Designing a minibinder against a Pedobacter acyl-CoA thioester hydrolase

How does a small protein grip the edge of a β-sheet? Backbone hydrogen bonds need partners in register, while the side chains here mix charge with greasy surface. The target, an acyl-CoA thioester hydrolase from Pedobacter, offers such a strand beside a helix and several loops. Every structure and every shift in binding below comes from computation, and none has been checked by measurement.

Target sequence: MYAHETTLRVRYGETDAMGYVYHGNYAEWLEVARVELLREIGMPYTCFEELDIIMPVREMSIRYLKPAHYDELITIRTFLDQLPALRVQLRYELYNEGKELISTAQVLLVPYDRSRKRPCLPPEHFLKLLNPYFGEVVPENLLEYL

Starting binder: EAYLELRIRYAPAPDGDEARPEFAELSIRTSDGETVSTRFRAEDLSPRGGLSSRKADEYFSRAYREFMSQ

Modelled complex:
């Protein structure tokens, strides 16, 4: 399992007249966290772009449990529970400053080779960087490829 | 457990240019286990996962605020 943590502070423009964070901004927060996770792994999203590989979102789900407010510090924990293959599944937990779980989310990505116009495995270097975190277990979605 | 859930599914990206939303589903699950769901079609969605039509956004925002005020 690979886990990443980032923090962000809720901006005024992200809230509505009642002081709650507008629900649409959560998706943007998930993107920020995903980009920073890739950076920490050592293969930032720009490296995928250089290989002409994109990571389109196939499905996103967000559960809203508690509101977030202007100027709160939000902690986002992002998880890769399985080694990425033809599918990349991200799981998210969002916490407020009181360490209360305010939201959970999942994002399913399908790596796509633009030059070959088809889905692909993530780059080999990316998988090698992640492999130490997944040990003896072969992910099921990698088995589907093979 | 009680929650409000937004789920968005995107069309497969045939040429890899841009993911296009196909539908979104808004679900409200109450603490007593009842679930109410509403589905929104592609024309009601933005590519970034938000709701783009005025009607769809107003519906979700009202449900969201009502849920969060509990």
């Amino acid at each position: 399992m690979y886990a990443h943590e980032t923090t962000l502070r809720v901006r005024y423009g992200e809230t509505d007249a009642m002081g709650y964070v507008y629900h649409g901004n959560y998706a943007e927060w998930l993107e920020v966290a995903r980009v920073e996770l890739l950076r920490e792994i050592g293969m930032p999203y720009t490296c995928f772009e250089e290989l002409d590989i994109i990571m389109p979102v196939r499905e996103m789900s967000i559960r809203y449990l508690k509101p977030a407010h202007y100027d709160e510090l939000i902690t986002i924990r992002t998880f890769l529970d399985q080694l990425p293959a033809l599918r990349v599944q991200l799981r998210y937990e969002l916490y407020n400053e009181g360490k209360e779980l305010i939201s959970t989310a999942q994002v399913l990505l399908v790596p796509y080779d633009r030059s070959r116009k088809r889905p692909c495995l993530p780059p080999e270097h990316f998988l090698k960087l992640l492999n130490p975190y997944f040990g003896e277990v072969v992910p099921e979605n990698l088995l589907e490829y093979l | 457990e009680a929650y409000l859930e937004l789920r968005i599914r995107y069309a497969p990206a045939p040429d890899g240019d841009e993911a296009r939303p196909e539908f979104a589903e808004l679900s409200i699950r109450t603490s007593d286990g009842e679930t109410v769901s509403t589905r929104f079609r592609a024309e009601d969605l933005s590519p970034r996962g938000g709701l783009s039509s005025r009607k769809a956004d107003e519906y979700f925002s009202r449900a969201y605020r009502e849920f969060m005020s509990q």

The binder's first strand pairs with target residues R58 to Y64, and its helix lies near target Y20 and H23. Each trial mutates the reference, the best binder so far.

1. What follows from Y3L, D15L, G16N and D17A? Strand residue Y3 rests on target R63 and L65, while loop residues 15 to 17 at most graze the target. The variant scores below the reference. L3 keeps only target R63, and binder Y64 loses its hydrogen bond to target V21. Either the smaller side chain or the altered loop could be responsible.

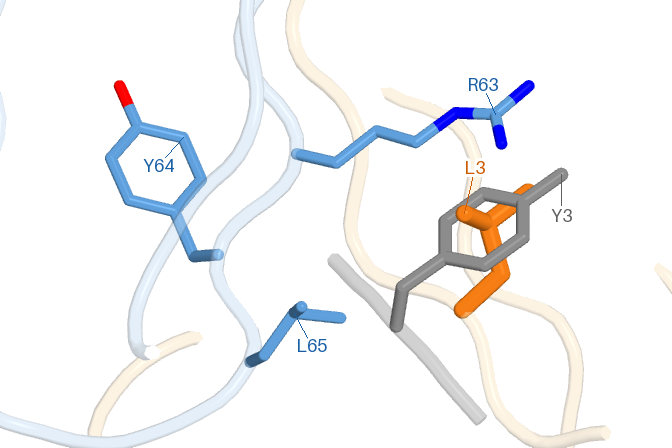
Y3L beside target R63, Y64 and L65, with the old side chain gray, the new one orange and the target's residues blue. Throughout, dashed lines are the polar contacts of just the one model drawn; only those that persist from model to model count as bonds in the text.

2. How do Y10V, D15Y, D17E and F60L fare? Y10 covers target V57 and R58, and F60, in the helix, meets target H23 and Y64. The modelled interface deteriorates sharply. V10 keeps its backbone bonds but loses target V57, and L60 loses target Y64. Removing two rings probably leaves too little surface buried.

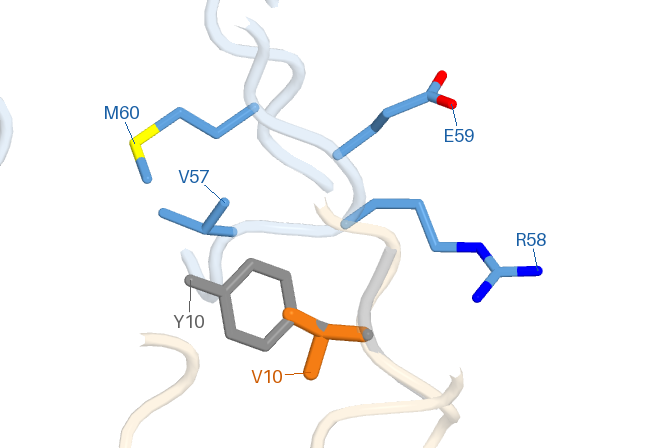
Y10V with target V57, R58, E59 and M60.

3. What about P14A, G49Y, S53T and D57K? Loop residue G49 only brushes target M60, while helix residue D57 hydrogen-bonds to target Y22 and H23. This variant outperforms in silico and becomes the reference, with all four mutations. K57 gives up those bonds, but Y49 lies against target E28 and hydrogen-bonds to it. A ring filling the space beside a glycine is the likeliest gain, though it is not tested alone.

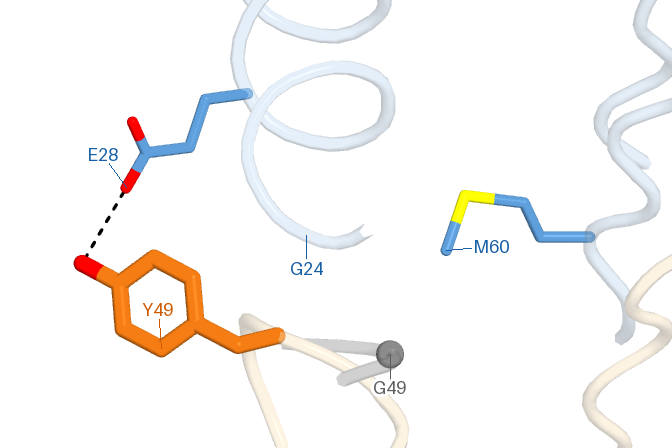
G49Y with target G24, E28 and M60.

4. Where do I8V, R9W, A11L and D15S lead? I8 pairs with the backbone of target M60, R9 forms a salt bridge with target E59 near the like-charged R58, and D15 now bridges to target K117. The variant scores level with the reference, which stays. V8 preserves the pairing and W9 leans on target E59. Both salt bridges go, so they may matter little, or be offset by a new one from D17 to target R114.

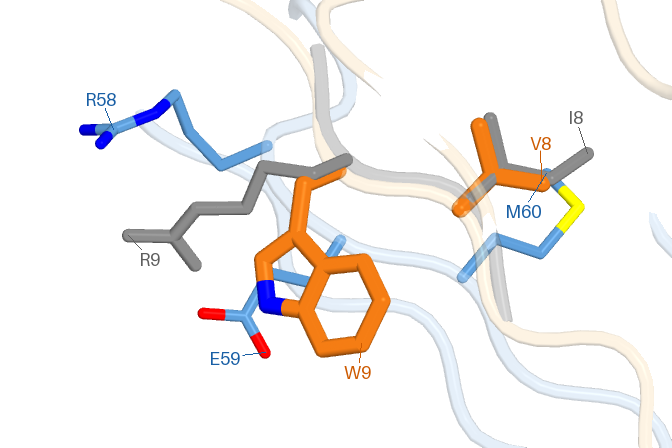
I8V and R9W with target R58, E59 and M60.

5. What do R9S, A14S, A19P and L51F bring? R9 still sits between opposite target charges, and loop residue L51 touches target H23. The modelled interface improves, and all four mutations enter the reference. S9 hydrogen-bonds to target E59 without repelling R58, and F51 only skims target H23. Binder Y49 now meets target A27 and M60 and bonds to the backbone of I62. That seating may explain the gain, but no single mutation can claim it.

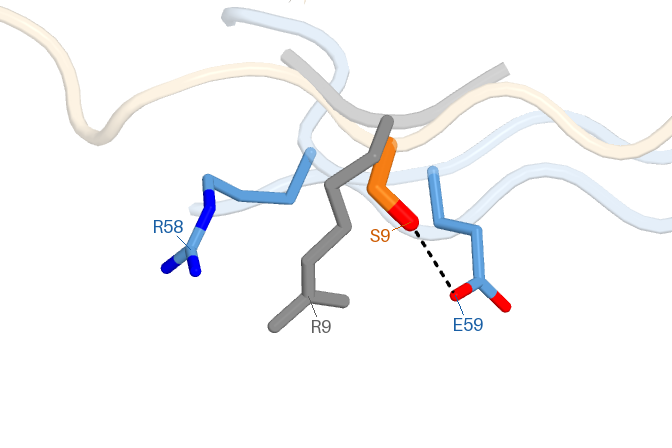
R9S with target R58 and E59.

6. How does the binder respond to L6I, R7H, S14F and Y49K? L6 pairs with target I62, R7 forms a salt bridge with target E59, and Y49 sits against target A27, M60 and I62. The variant scores far below the reference. K49 finds a salt bridge with target E28 but abandons the tyrosine's contacts, and H7 holds target E59 by a hydrogen bond. An exposed ion pair seems a poor substitute for a packed ring.

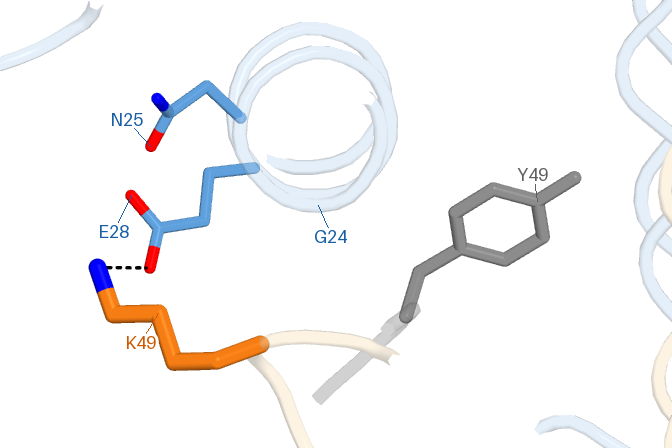
Y49K near target G24, N25 and E28, with the old binder laid onto the new pose.

7. What happens with L4W, A11K, Y64W and M68F? L4 lies on target Y64, binder Y64 touches target Y20 and Y64, and M68 spans those two plus target K66 and P67. The design underperforms badly in silico. W4 adds target H23, but W64 loses target Y20 and F68 loses target Y64. Three bulkier side chains around one target tyrosine may crowd each other.

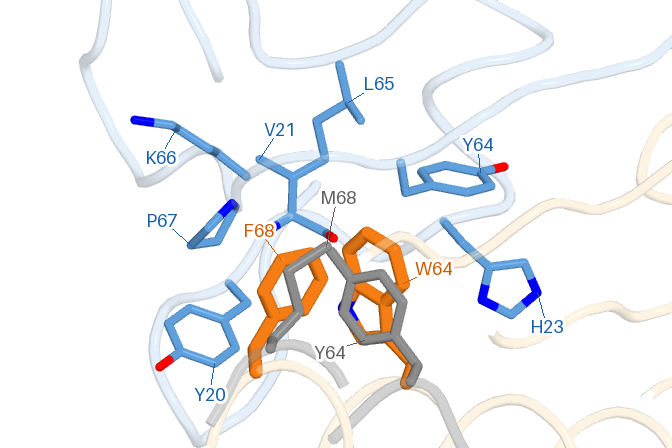
M68F and Y64W with target Y20, H23, Y64, K66 and P67.

8. And I8Y, A11Q, A13M and R65V? Binder I8 pairs with target M60, loop residue A13 touches target P56 and Y112, and helix residue R65 rests on target M18. This variant scores below the reference. The replacements keep the same partners, although S9 loses its bond to target E59. The contacts do little to explain the drop.

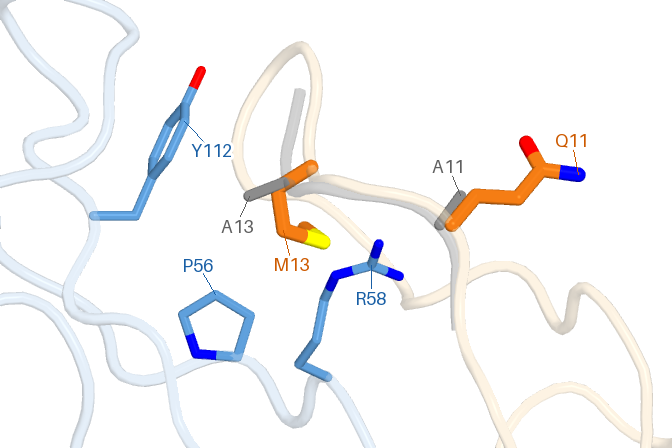
A13M and A11Q with target P56, R58 and Y112.

9. What comes of Y3W, A11P, A13I and F60Y? Y3 now touches only target R63, A13 meets target P56 and Y112, and F60 lies on target H23. The modelled interface deteriorates greatly. W3 adds target L65, and I13 and Y60 keep their partners, but binder Y49 slips off target M60 and S9 releases target E59. Proline may distort the strand's exit, or the hydroxyl of Y60 may fit poorly; the contacts cannot decide.

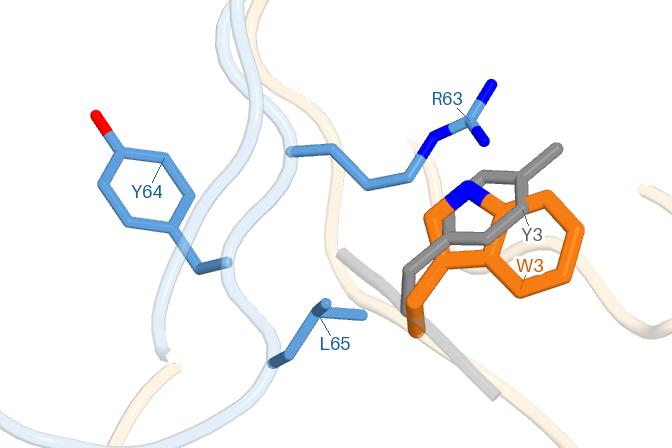
Y3W with target R63, Y64 and L65.

10. Do E1D, S9R, S14P and A63V move anything? S9 bonds to target E59, while binder E1, S14 and A63 have little or no contact. The variant ties with the reference, which is retained. R9 regains its salt bridge along with its like-charged neighbor, target R58, and P14 takes over target Y112 from A13. Serine alone therefore seems unlikely to explain the gain in trial 5.

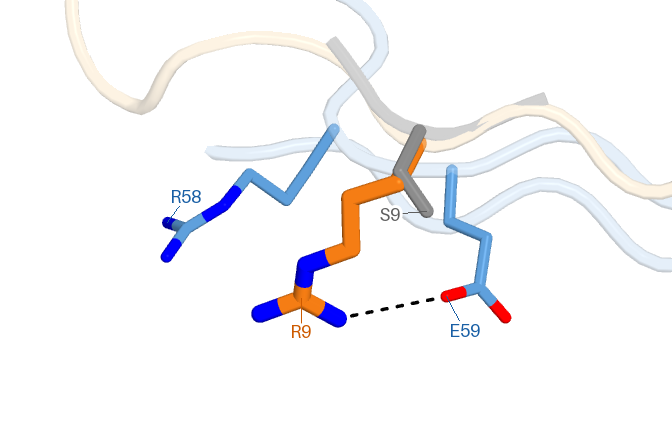
S9R with target R58 and E59.

11. What is the effect of L4W, D15Y, F51A and F60K? L4 lies on target Y64, D15 bridges to target K117, F51 skims target H23, and F60 rests on it. The result scores far below the reference. K60 hydrogen-bonds to target H23 and W4 reaches it too, but binder Y49 loses target I62 and binder Y64 loses target Y64. Putting a charge among these rings probably unsettles their packing.

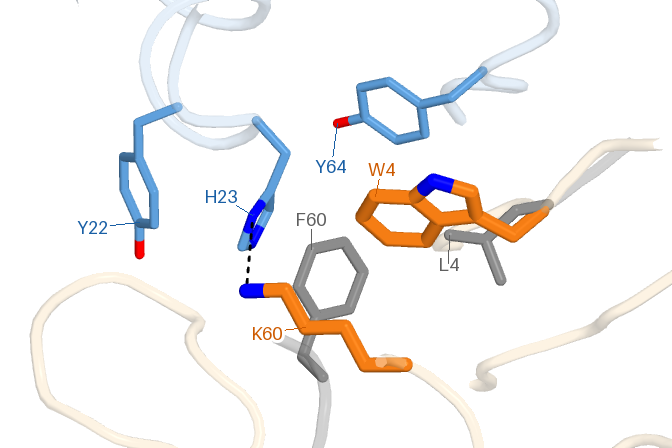
L4W and F60K with target Y22, H23 and Y64.

12. How about L4M, I8L, S14Q and F67L? L4 and I8 pair with the backbone of target Y64 and M60, and helix residue F67 touches target L65. The variant underperforms by a wide margin in silico. It binds in a different modelled pose, with both pairings gone and L67 out of contact. Even conservative hydrophobic swaps, taken together, can apparently disturb how the strand is presented.

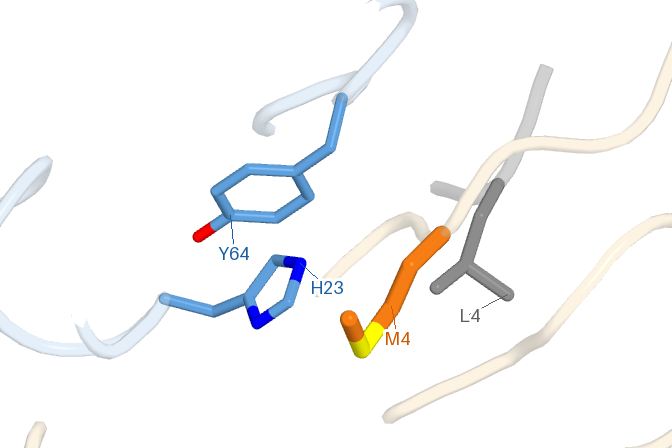
L4M with target H23 and Y64.

13. Where do Y3W, L4V, S9K and Y10R leave the strand? The old residues touch target R63, Y64, E59, and V57 with R58, respectively. The modelled interface deteriorates severely. The pose shifts, V4 retains only its backbone pairing, and R10 no longer covers target V57 or R58. Two new positive charges near target R58 are a plausible cause, together with the lost packing.

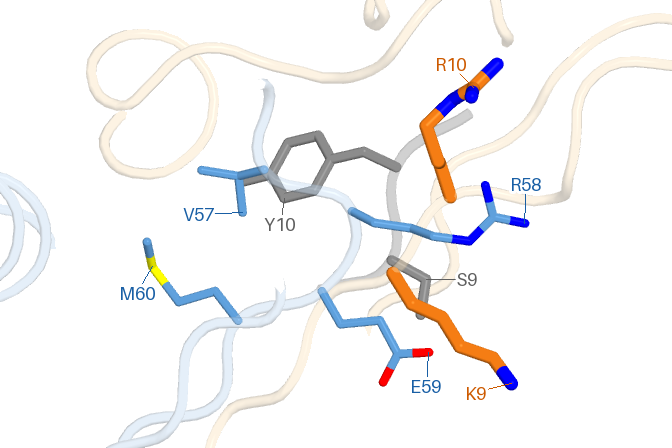
Y10R and S9K with target V57, R58, E59 and M60.

14. What do Y3S, L6V, R7N and P12N do? Y3 rests on target R63, L6 pairs with target I62, R7 touches target E59 and S61, and P12 lies against target R58. The variant scores far below the reference. No reliable pose emerges, so new contacts cannot be read. Serine and asparagine favor strands less than tyrosine and arginine do, which may weaken the pairing edge.

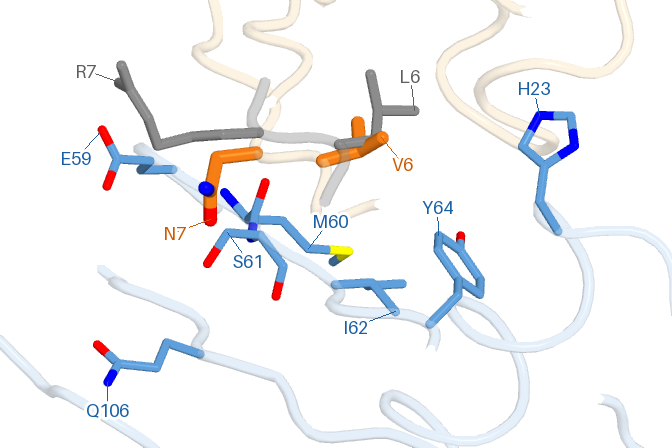
L6V and R7N near target E59, M60, S61 and I62, with the variant laid onto the earlier design's pose.

15. What results from R7H, P12Q, S14L and Y64V? R7 bridges to target E59, P12 touches target R58, and binder Y64 meets target Y20 and Y64. The design underperforms heavily in silico. In a shifted pose, H7 lacks the salt bridge, Q12 loses contact, and V64 touches target H23 instead. Strand, loop and helix all give something up, so the cost is probably shared.

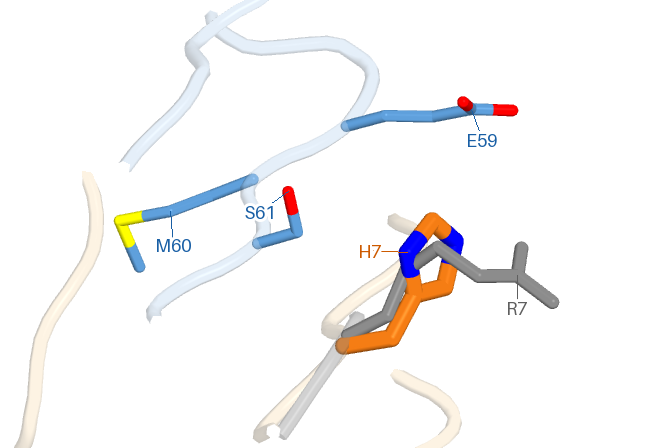
R7H with target E59, M60 and S61.

16. How do E1N, Y3L, E5D and M68E play out? Y3 lies on target R63, E5 forms a salt bridge with it, and M68 fits among target Y20, Y64, K66 and P67. The modelled interface deteriorates markedly. The pose shifts, and although D5 keeps the bridge, E68 has no stable contact. A carboxylate is costly to strip of water, so it probably cannot fill methionine's largely nonpolar niche.

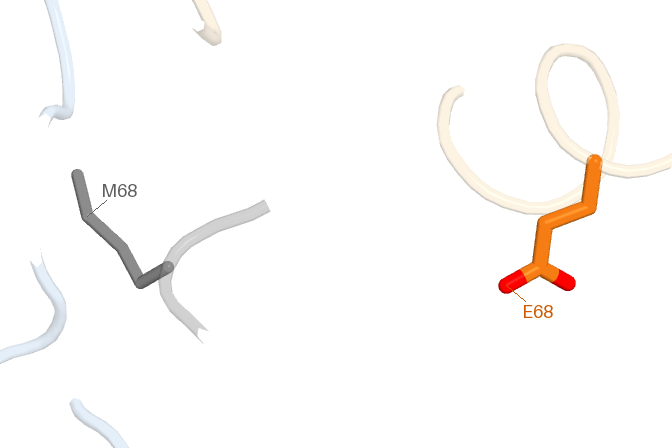
M68E, with the old binder laid onto the new pose and no target residue near enough to draw.

17. What of S9R, Y10F, P19A and K57D? S9 bonds to target E59 and Y10 covers target V57 and R58, while binder P19 and K57 make no lasting contact. The variant scores on a par with the reference, which stands. F10 reproduces the tyrosine's contacts, and D57 bonds to target Y22 again. At position 10 the ring seems to matter more than the hydroxyl, consistent with trials 2 and 13.

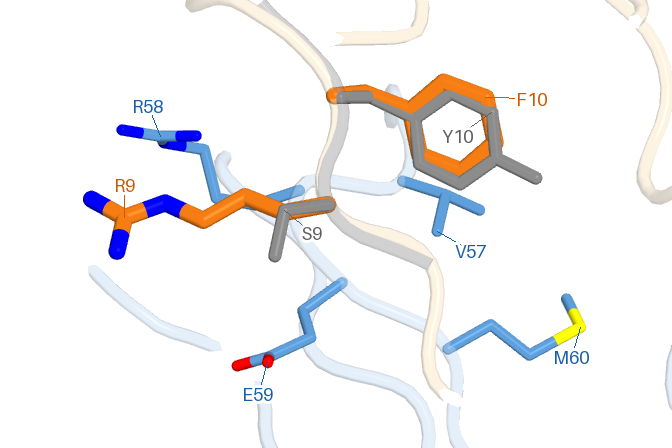
Y10F and S9R with target V57, R58, E59 and M60.

18. What follows from P12D, D17S, Y49L and Y64S? P12 touches target R58, Y49 sits against target A27, M60 and I62, and binder Y64 meets target Y20 and Y64. The variant scores far below the reference. L49 only grazes target H23 and G24, D12 hardly reaches target R58, and S64 loses contact. Leucine and serine apparently cannot replace the broad faces of two tyrosines.

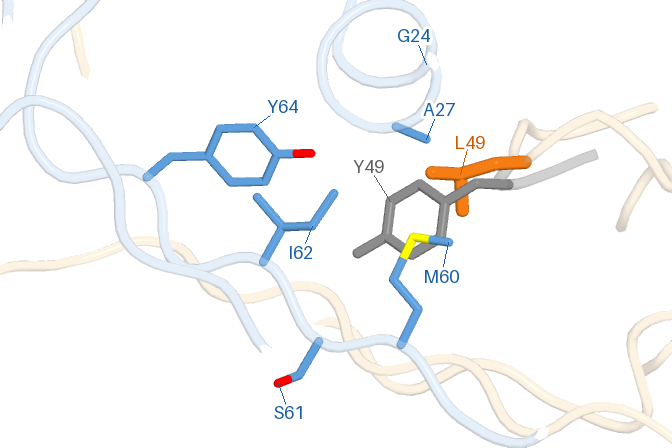
Y49L with target G24, A27, M60, I62 and Y64.

The best design is the reference from trial 5, which scores far above the start and has a confidently predicted interface. It carries R9S, P14S, A19P, G49Y, L51F, S53T and D57K.

Final binder: EAYLELRISYAPASDGDEPRPEFAELSIRTSDGETVSTRFRAEDLSPRYGFSTRKAKEYFSRAYREFMSQ

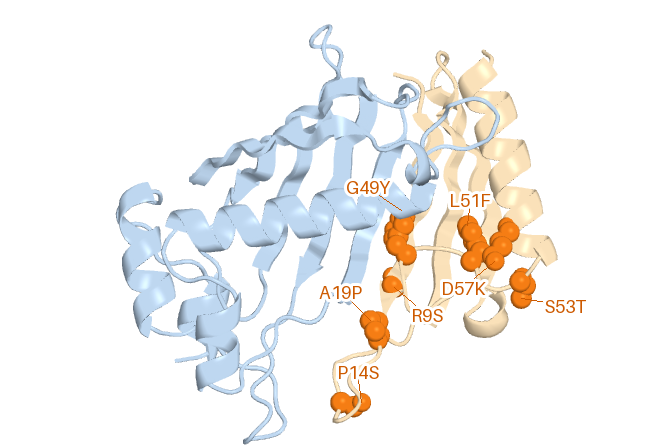
The whole final complex, with the target pale blue, the binder pale orange and side chains that differ from the start as orange spheres.

So what does this target want? Because mutations came in groups, each preference is an inference. The predictions favor a binder strand paired through positions 4, 6, 8 and 10 with target Y64, I62, M60 and R58. They favor leucine at 4, tyrosine or phenylalanine at 10, and proline just beyond at 12, with E5 and R7 matching the opposite charges of target R63 and E59.

Off the strand, they favor tyrosine at binder position 49 against target A27, M60 and I62, and phenylalanine at 60 on target H23. Tyrosine at 64 and methionine at 68 cover target Y20 and Y64. Positions 9, 14 and 57 look more forgiving. The predictions disfavor charges at 10, 49, 60 or 68, smaller side chains in place of the packed rings, and extra bulk around target Y64.